# Mutating a nanobody against adenosylmethionine decarboxylase

The target is adenosylmethionine decarboxylase from Sphingomonadaceae.

Target sequence (possibly a single domain): MVHLPGTSVHLIADLDGCCRLDDAVHVEQVLRMAASAAKAHVVGVHLHHFGEAMGLTAVAMLAESHISIHTWPETGVAAVDLFVCGNNADATAGLAVIASMLGGRIARQHSLQRLGTDKPCHLP

Starting nanobody, numbered sequentially along the chain: QLQLVESGGGLVQAGGSMRLSCAASRNIKDYIMGWHRQAPGKQRELVAKIILEFTLYADSVKGRFTISRDNTKNTVYLQMNSLKVEDTAVYYCAAEDLSGESEYWGQGTQVTVSS

Backbone model:
């Protein structure tokens, strides 16, 4: 079921020092575990591998949101985007799981409250 | 503040088994728990982590060591099988809260594997 828009958080982060960034099976597990830690339900995961020793891009689709990652195995860095919804959702917990499972450090992060103040619907 | 106390270390023959325990002073459900080790003259290295129900192991211990936890007892375990002399180290329990801001360490327990 979808969450109310006024409870959405968009957390973006850069990770460095990461390992296994070209391991598609591991990265999918990372996104699924991050969603679980964030109290979000995964609808599906889409992953594109750019070839041997190249990076990958992956998105875990959540009921009304997403978690995404783009990796650079050659430099050990990853760009992470957690857009999670709901009063019980925890984007920070999701990010901690991603960093820990990749062995990386959070180099930068920024959190945005998304969508506006809740307004009741006035339709009859 | 989270306190961690390791136990279960000691002397063991190569090929043997040993189980380490890490007792936490508070609920560990929302923490990333792990074991690290430091051999003489070496840097501390990750041995295993447990994140919710997912486990992650250093290549050197895969298939021999198992991390587990019991949230009702606030305790994390490291089952070490098929021990090698190279596993000799001080083993430390570590905890990271899910906010990523706090990291806690135990005082360590010595594991010595004799040939």
């Amino acid at each position: 079921m979808v969450h109310l828009p006024g409870t959405s958080v968009h957390l973006i982060a850069d990770l460095d020092g990461c390992c296994r960034l070209d391991d598609a099976v591991h990265v999918e597990q990372v996104l699924r575990m991050a969603a679980s830690a964030a109290k979000a339900h995964v609808v599906g995961v889409h992953l594109h591998h750019f070839g041997e020793a190249m990076g990958l891009t992956a998105v875990a689709m959540l009921a009304e949101s997403h978690i995404s990652i783009h990796t650079w195995p050659e430099t050990g860095v990853a760009a992470v985007d957690l857009f999670v919804c709901g009063n019980n959702a925890d984007a920070t917990a999701g990010l901690a799981v991603i960093a820990s499972m990749l062995g990386g450090r959070i180099a930068r992060q920024h959190s945005l409250q998304r969508l506006g103040t809740d307004k009741p619907c006035h339709l009859p | 503040q989270l306190q961690l106390v390791e136990s279960g270390g000691g002397l063991v023959q190569a090929g043997g088994s040993m189980r380490l325990s890490c007792a936490a002073s508070r609920n560990i459900k929302d923490y990333i728990m792990g074991w690290h080790r430091q051999a003489p003259g070496k840097q501390r290295e990750l041995v295993a982590k447990i994140i919710l129900e997912f486990t992650l192991y250093a290549d050197s211990v895969k298939g021999r060591f198992t991390i587990s936890r019991d949230n009702t007892k606030n305790t994390v375990y490291l089952q070490m099988n098929s021990l090698k002399v190279e596993d000799t180290a001080v083993y430390y329990c570590a905890a990271e809260d899910l906010s990523g801001e706090s990291e806690y360490w135990g005082q360590g327990t010595q594991v010595t594997v004799s040939s």

All structures and outcomes described here are computed predictions, plausible but not checked by experiment.

## Round 1

What does L52->I + G100->S do to the starting design?

It is predicted to weaken binding. Binder L52, in CDR2, rests against the target's helical residues M33, S36 and A37, while G100, in CDR3, only grazes target A96. Isoleucine branches closer to the backbone than leucine, and serine is less flexible than glycine. Either could disturb the fit, but the variant cannot be placed reliably on the target.

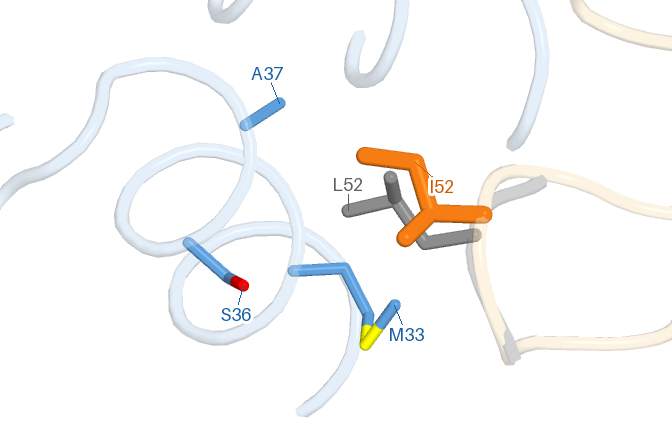
L52->I near target M33, S36 and A37, overlaid on the earlier pose, with the old side chain gray, the new one orange and target residues blue. These views use one predicted model apiece and draw its polar contacts as dashes; the text counts only contacts that most of the models share.

## Round 2

How does F54->D + L56->Y compare with the start?

It is a much poorer predicted binder, with no dependable pose. In CDR2, F54 lies against target Q29, M33 and M101, and L56 also meets M101. Placing a charged aspartate beside methionines may be costly, though the larger tyrosine could contribute.

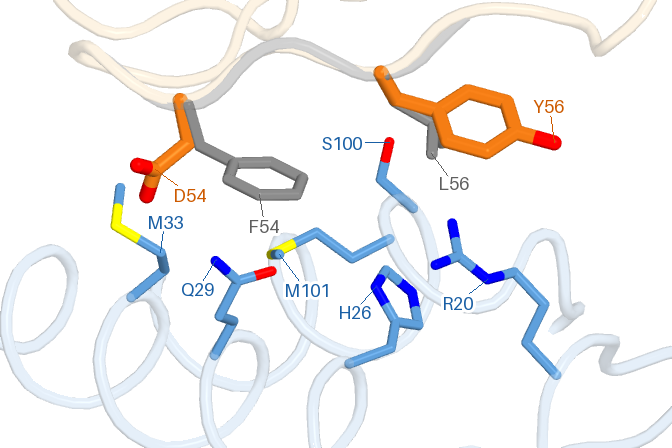
F54->D + L56->Y on the earlier pose, near target Q29, M33 and M101.

## Round 3

What follows from F54->Y + L98->S?

The modelled interaction gets far weaker, and its geometry becomes uncertain. Tyrosine adds a hydroxyl to the ring facing the target's methionines, while serine removes the CDR3 leucine that covers target A93. Both make a nonpolar contact more polar, a possible reason for the loss.

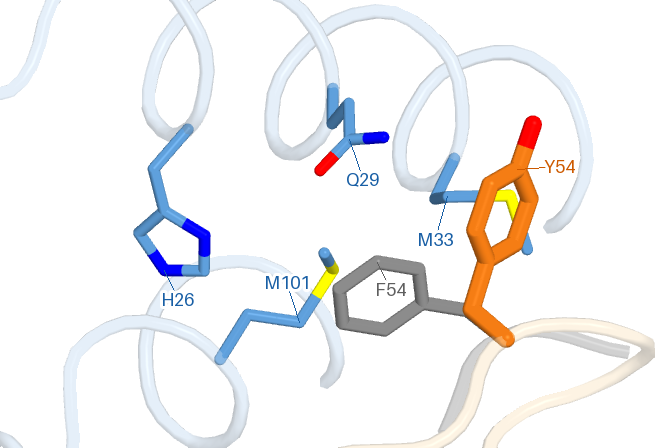
F54->Y on the earlier pose, near target Q29, M33 and M101.

## Round 4

How does the nanobody fare with F54->A + L56->Y + E101->P?

The combination is expected to reduce affinity sharply. Alanine removes the ring beside target M33 and M101, and tyrosine enlarges a neighbouring contact residue. Binder E101 has no lasting contact, but proline there could reshape CDR3. Without a reliable pose, these remain possibilities.

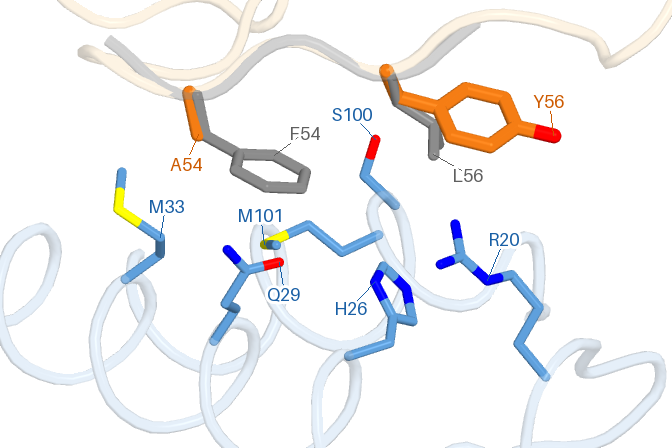
F54->A + L56->Y on the earlier pose, near target Q29, M33 and M101.

## Round 5

What is the effect of K49->T + F54->M?

The pair is predicted to be strongly deleterious, and no clear binding mode emerges. Binder K49, in CDR2, hydrogen-bonds to target S100, which the shorter threonine may not reach. Methionine keeps position 54 hydrophobic but exchanges a flat ring for a flexible chain.

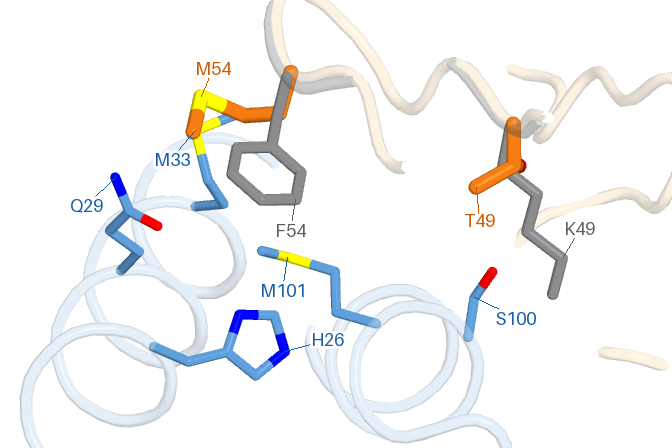
K49->T + F54->M on the earlier pose, near target M33, S100 and M101.

## Round 6

Which way does K49->S + L56->Y + S99->F move the prediction?

It is predicted to weaken binding greatly. Serine is probably too short to keep the lysine's bond to target S100. Rings also replace binder L56, beside target M101, and binder S99, which skims target T92. The variant's placement is too uncertain to show what they touch.

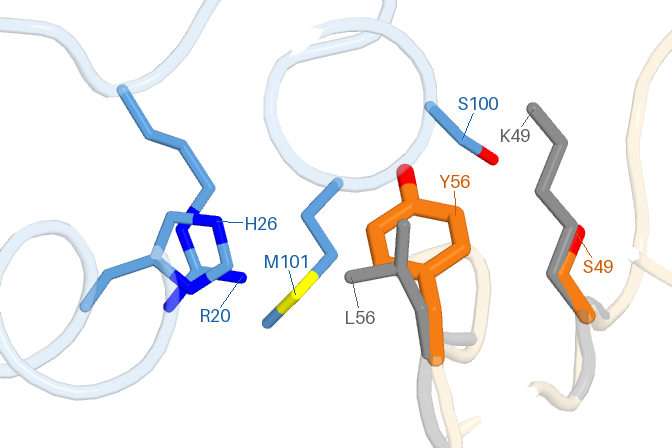
K49->S + L56->Y on the earlier pose, near target S100 and M101.

## Round 7

What happens with F54->N + L56->Y?

This is a far poorer predicted binder, again without a trustworthy pose. Asparagine puts a small, neutral amide where phenylalanine meets target Q29, M33 and M101. The result resembles round 2, suggesting that aspartate's charge is not the whole explanation there.

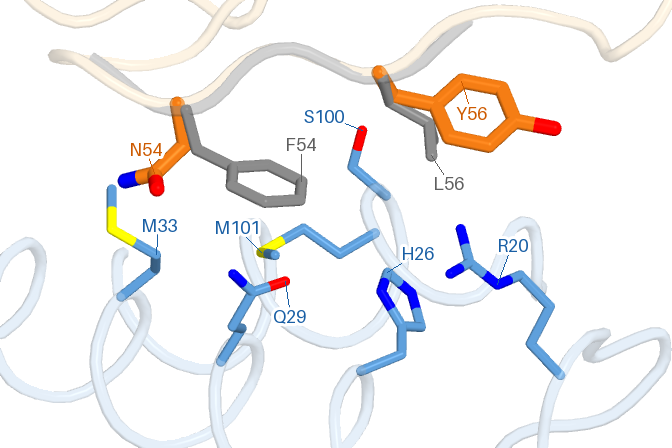
F54->N + L56->Y on the earlier pose, near target Q29, M33 and M101.

## Round 8

How does I32->Y + L52->W + L56->Y perform?

The modelled interaction becomes much weaker. Binder I32, in CDR1, touches target S100, L52 sits on the helix bearing target M33, and L56 meets target M101. Bulky rings at all three sites may crowd these helices, although no dependable structure confirms it.

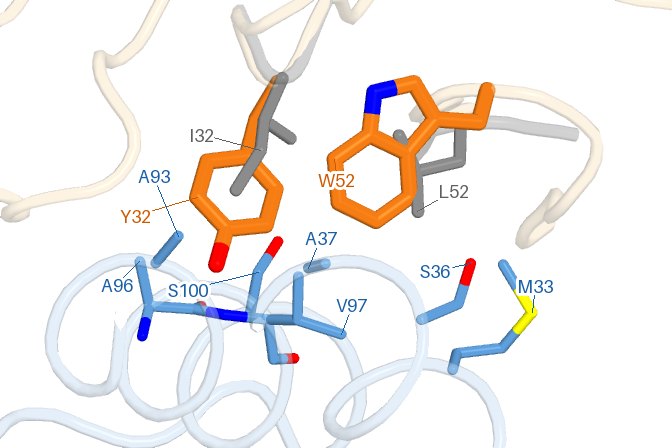
I32->Y + L52->W on the earlier pose, near target M33, S36, A37 and S100.

## Round 9

What comes of K49->N + E53->A + L56->T?

These CDR2 mutations are expected to reduce affinity greatly, and the pose is unresolved. They shorten the binder's partners for target S100 and M101 and remove a glutamate that brushes target M33. Lost reach is a plausible cause. The starting design remains the best so far.

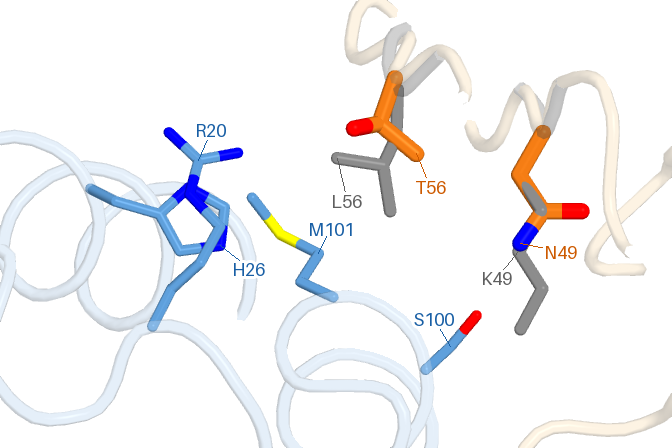
K49->N + L56->T on the earlier pose, near target S100 and M101.

## Round 10

What does I51->V + L52->N + S99->D do?

It is predicted to strengthen binding greatly. In CDR2, the smaller V51 keeps isoleucine's contacts with target V97 and M101. N52 trades leucine's nonpolar contacts for a hydrogen bond to target S36, a natural partner for an amide. Binder K49 also gains contact with target M101, and F54 with target R32 and S36.

Binder D99 lands near the like-charged target D90, which looks unfavorable. The CDR2 changes may outweigh that repulsion, but no mutation is tested alone. All three are carried forward.

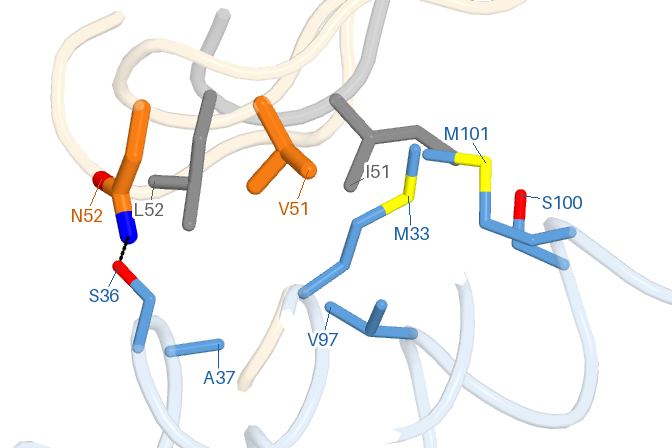
I51->V + L52->N with target M33, S36, V97 and M101.

## Round 11

How does F54->G + L56->Y compare with this new best design so far?

The modelled interaction gets stronger. Glycine gives up phenylalanine's close fit against target R32, M33 and S36, only skimming that helix. Binder Y56 lies against target M33 and M101, whereas leucine meets H26 and M101. The pose shifts: binder I32 reaches target A96, L46 reaches target M101, and N52 bonds to the backbone of target A37 in place of S36. Binder K49 loses its bond to the backbone of target S100.

Aromatic rings pair well with methionine, and glycine may make room for this one. Every earlier variant with Y56 fares poorly, so any benefit probably depends on its surroundings. Both mutations are kept.

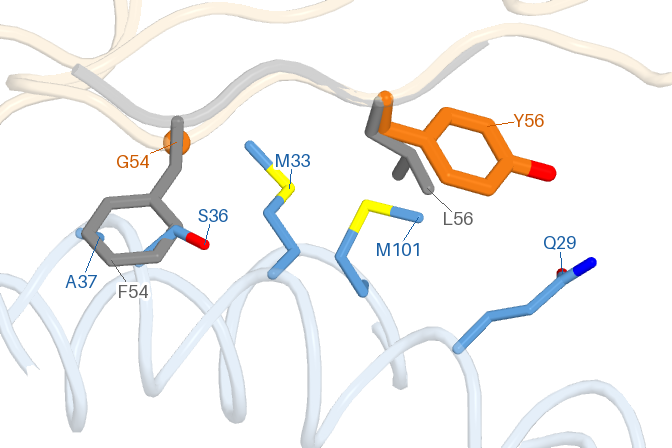
F54->G + L56->Y near target M33, S36 and M101, with the old binder overlaid on the new pose.

## Round 12

What is the outcome of T55->S + D99->Y + E103->D?

The set is predicted to be strongly deleterious. Binder D99 only brushes target I106, whereas Y99 hydrogen-bonds to target D90 and lies against D90 and T92. Binder position 55 still grazes target M33, and 103 has no stable contact before or after.

Elsewhere, binder V51, G54 and Y56 gain contacts along the helix bearing target M33, while I32 leaves target A96, and L46 and K49 leave target M101. This mixed exchange does not clearly explain so large a drop.

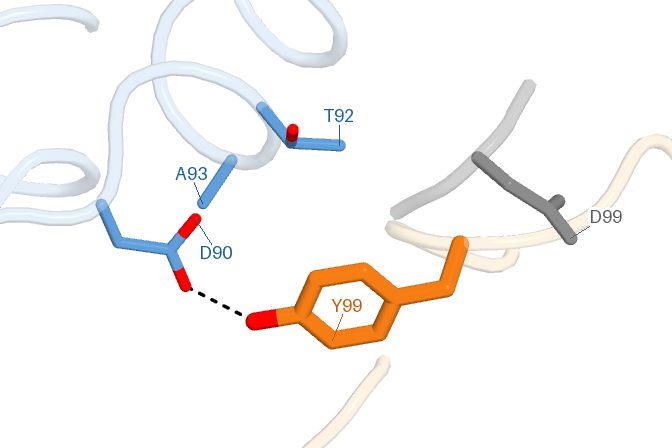
D99->Y near target D90, T92 and A93, with the old binder overlaid on the new pose.

## Round 13

How does K29->D + T55->S + E103->D fare?

It is a much poorer predicted binder. Positions 29, in CDR1, and 103, in CDR3, make no persistent contact, and S55 skims target M33 as threonine does. Yet binder L46 and K49 lose target M101, and N52 loses a hydrogen bond to target D90. T55->S + E103->D also appears in round 12, so the pair may do indirect harm, perhaps through loop shape.

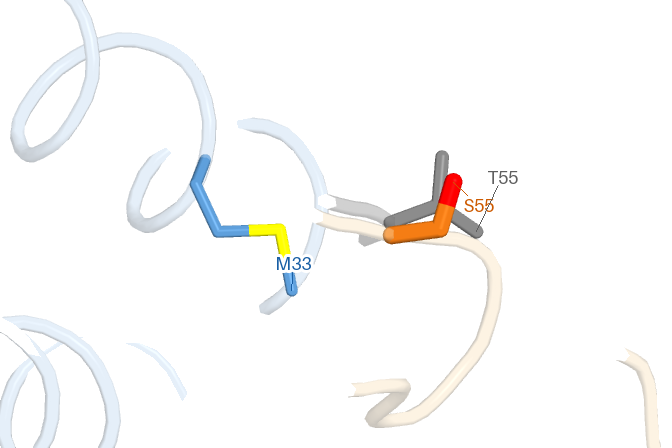
T55->S beside target M33.

## Round 14

What changes with K49->M + E53->S?

The pair is expected to reduce affinity. Methionine touches target M33 and M101 but cannot replace lysine's hydrogen bond to target S100. Serine loses glutamate's contact with the oppositely charged target K39. Binder N52 also loses its bond to target D90, while gaining one to the backbone of S36. The lost polar contacts may outweigh the gains, and the round 11 design stays.

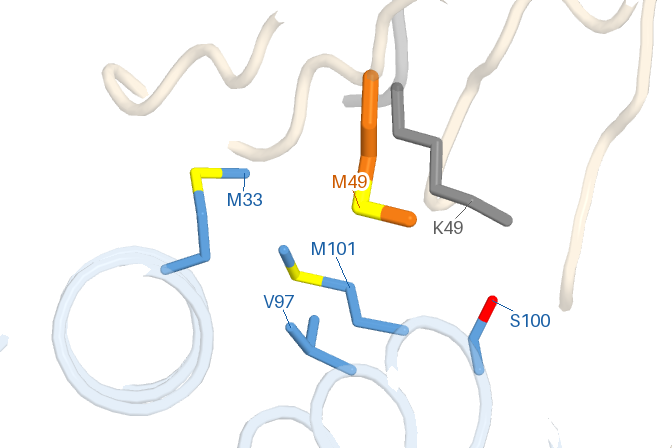
K49->M with target M33, V97, S100 and M101.

## Round 15

What is the effect of I32->L + D99->Y?

It is predicted to be beneficial. Y99 replaces a marginal aspartate contact with a hydrogen bond to target D90 and a snug fit against D90, T92 and A93. Tyrosine's ring and hydroxyl seem suited to this partly polar patch. Binder L32 gives up isoleucine's contacts with target A96 and V97, only brushing M33 and S100.

Binder V51 gains target M33 and A37, N52 moves its backbone partner from target A37 to S36, and K49 loses its bond to target S100. Since Y99 makes similar contacts in round 12, the accompanying mutations probably matter too. Both changes are carried forward.

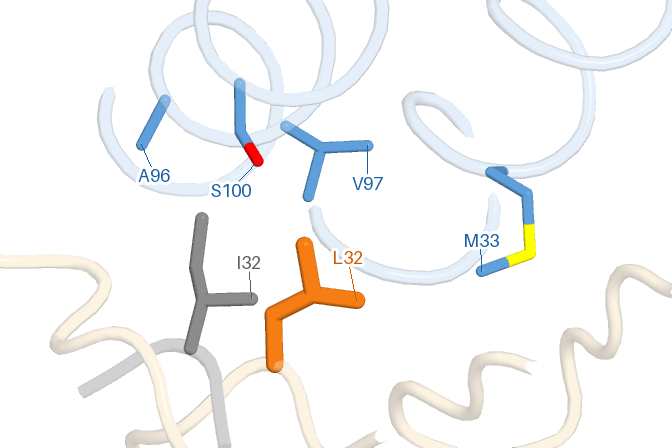
I32->L with target M33, A96, V97 and S100.

## Round 16

Where does N52->R + E53->M + Y56->D lead?

The modelled interaction gets far weaker, with no reliable pose. A long arginine replaces the amide bonded to the backbone of target S36, and methionine replaces a glutamate that grazes the same residue. Aspartate removes the ring spanning target H26, Q29, M33 and M101, and its charge probably suits those methionines poorly.

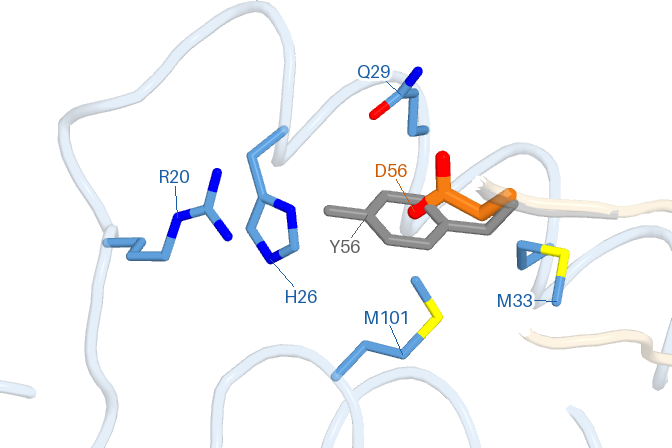
Y56->D on the earlier pose, near target H26, Q29, M33 and M101.

## Round 17

How does Y56->S + Y99->Q compare with the best design so far?

It is predicted to weaken binding substantially. Binder S56 hydrogen-bonds to target Q29 and still meets M33, but no longer covers H26 or M101. Binder Q99 keeps only a faint contact with target D90. Even with a new bond from the G54 backbone to target S36, polar contacts apparently cannot make up for the lost aromatic surfaces.

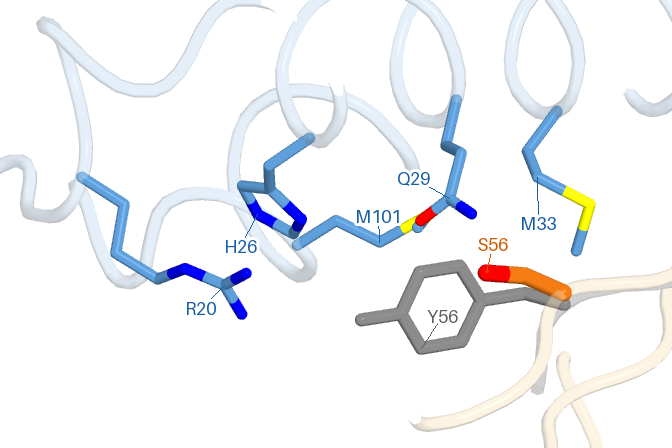
Y56->S with target H26, Q29, M33 and M101.

## Round 18

What happens with G54->N + Y56->L?

This variant is a far poorer predicted binder and cannot be positioned with confidence. Asparagine adds a side chain where glycine passes close to target M33 and S36, while leucine offers less surface than tyrosine to the methionine patch. Crowding, an altered turn or lost contact could each contribute.

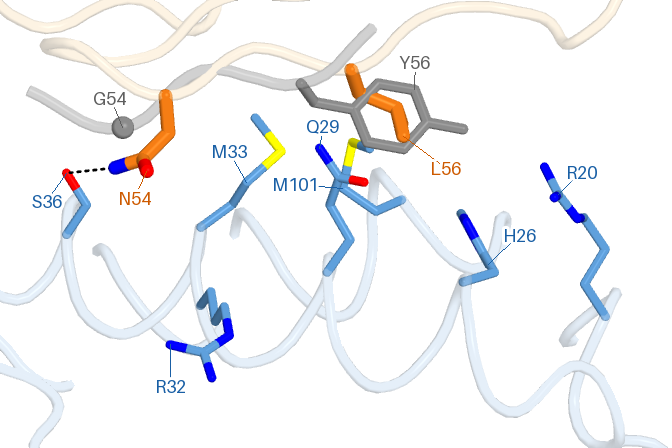
G54->N + Y56->L with target H26, Q29, M33, S36 and M101.

## Round 19

What does K49->F + E53->D do?

It is expected to reduce affinity sharply, and the pose becomes uncertain. Binder K49 now only lightly touches target M33, S100 and M101, and E53 grazes target S36. Such faint contacts explain little, though a rigid ring may not fit where flexible lysine does.

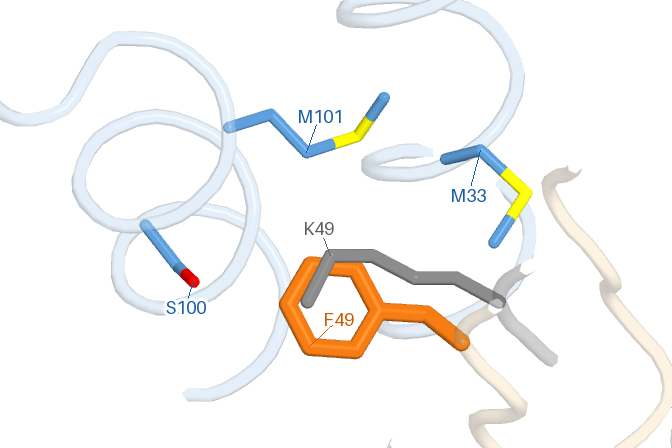
K49->F with target M33, S100 and M101.

## The resulting design

The best design overall comes from round 15 and is a far better predicted binder than the start, with a confidently modelled interface. It carries I32->L + I51->V + L52->N + F54->G + L56->Y + S99->Y.

Final sequence: QLQLVESGGGLVQAGGSMRLSCAASRNIKDYLMGWHRQAPGKQRELVAKIVNEGTYYADSVKGRFTISRDNTKNTVYLQMNSLKVEDTAVYYCAAEDLYGESEYWGQGTQVTVSS

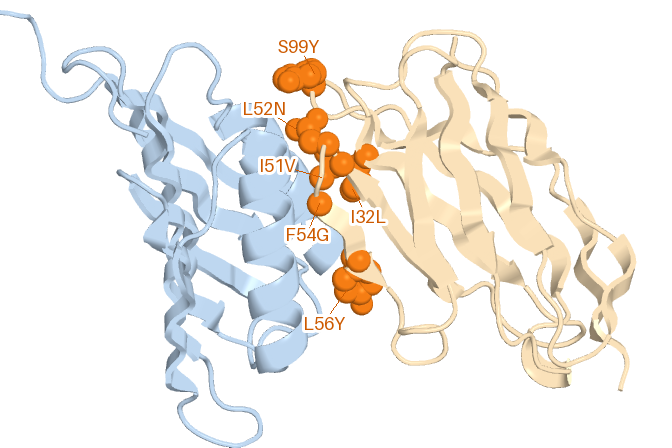
The whole final complex, with the target pale blue, the binder pale orange and side chains that differ from the start as orange spheres.

## What this target wants from a binder

The predictions favor hydrophobic coverage of the target's helices, supported by hydrogen bonds. In CDR2, that means tyrosine at 56 across target H26, Q29, M33 and M101, together with glycine at 54. It also means a small hydrophobic residue at 51 against target M33 and A37, and a compact amide at 52 bonded to the backbone of target S36.

In CDR3, the favored design has glutamate at 96 bonded to target S100, leucine at 98 against target A93, and tyrosine at 99 over target D90, T92 and A93. These preferences come from combinations, and both tyrosines also occur in poorer predicted binders.

The predictions discourage replacing those established tyrosines with smaller or charged residues, adding rings at 32, 52 and 56 together, and pairing T55->S + E103->D. Every variant that replaces binder K49 or E53 is also a poorer predicted binder, so keeping both is the cautious choice, although neither is ever mutated alone.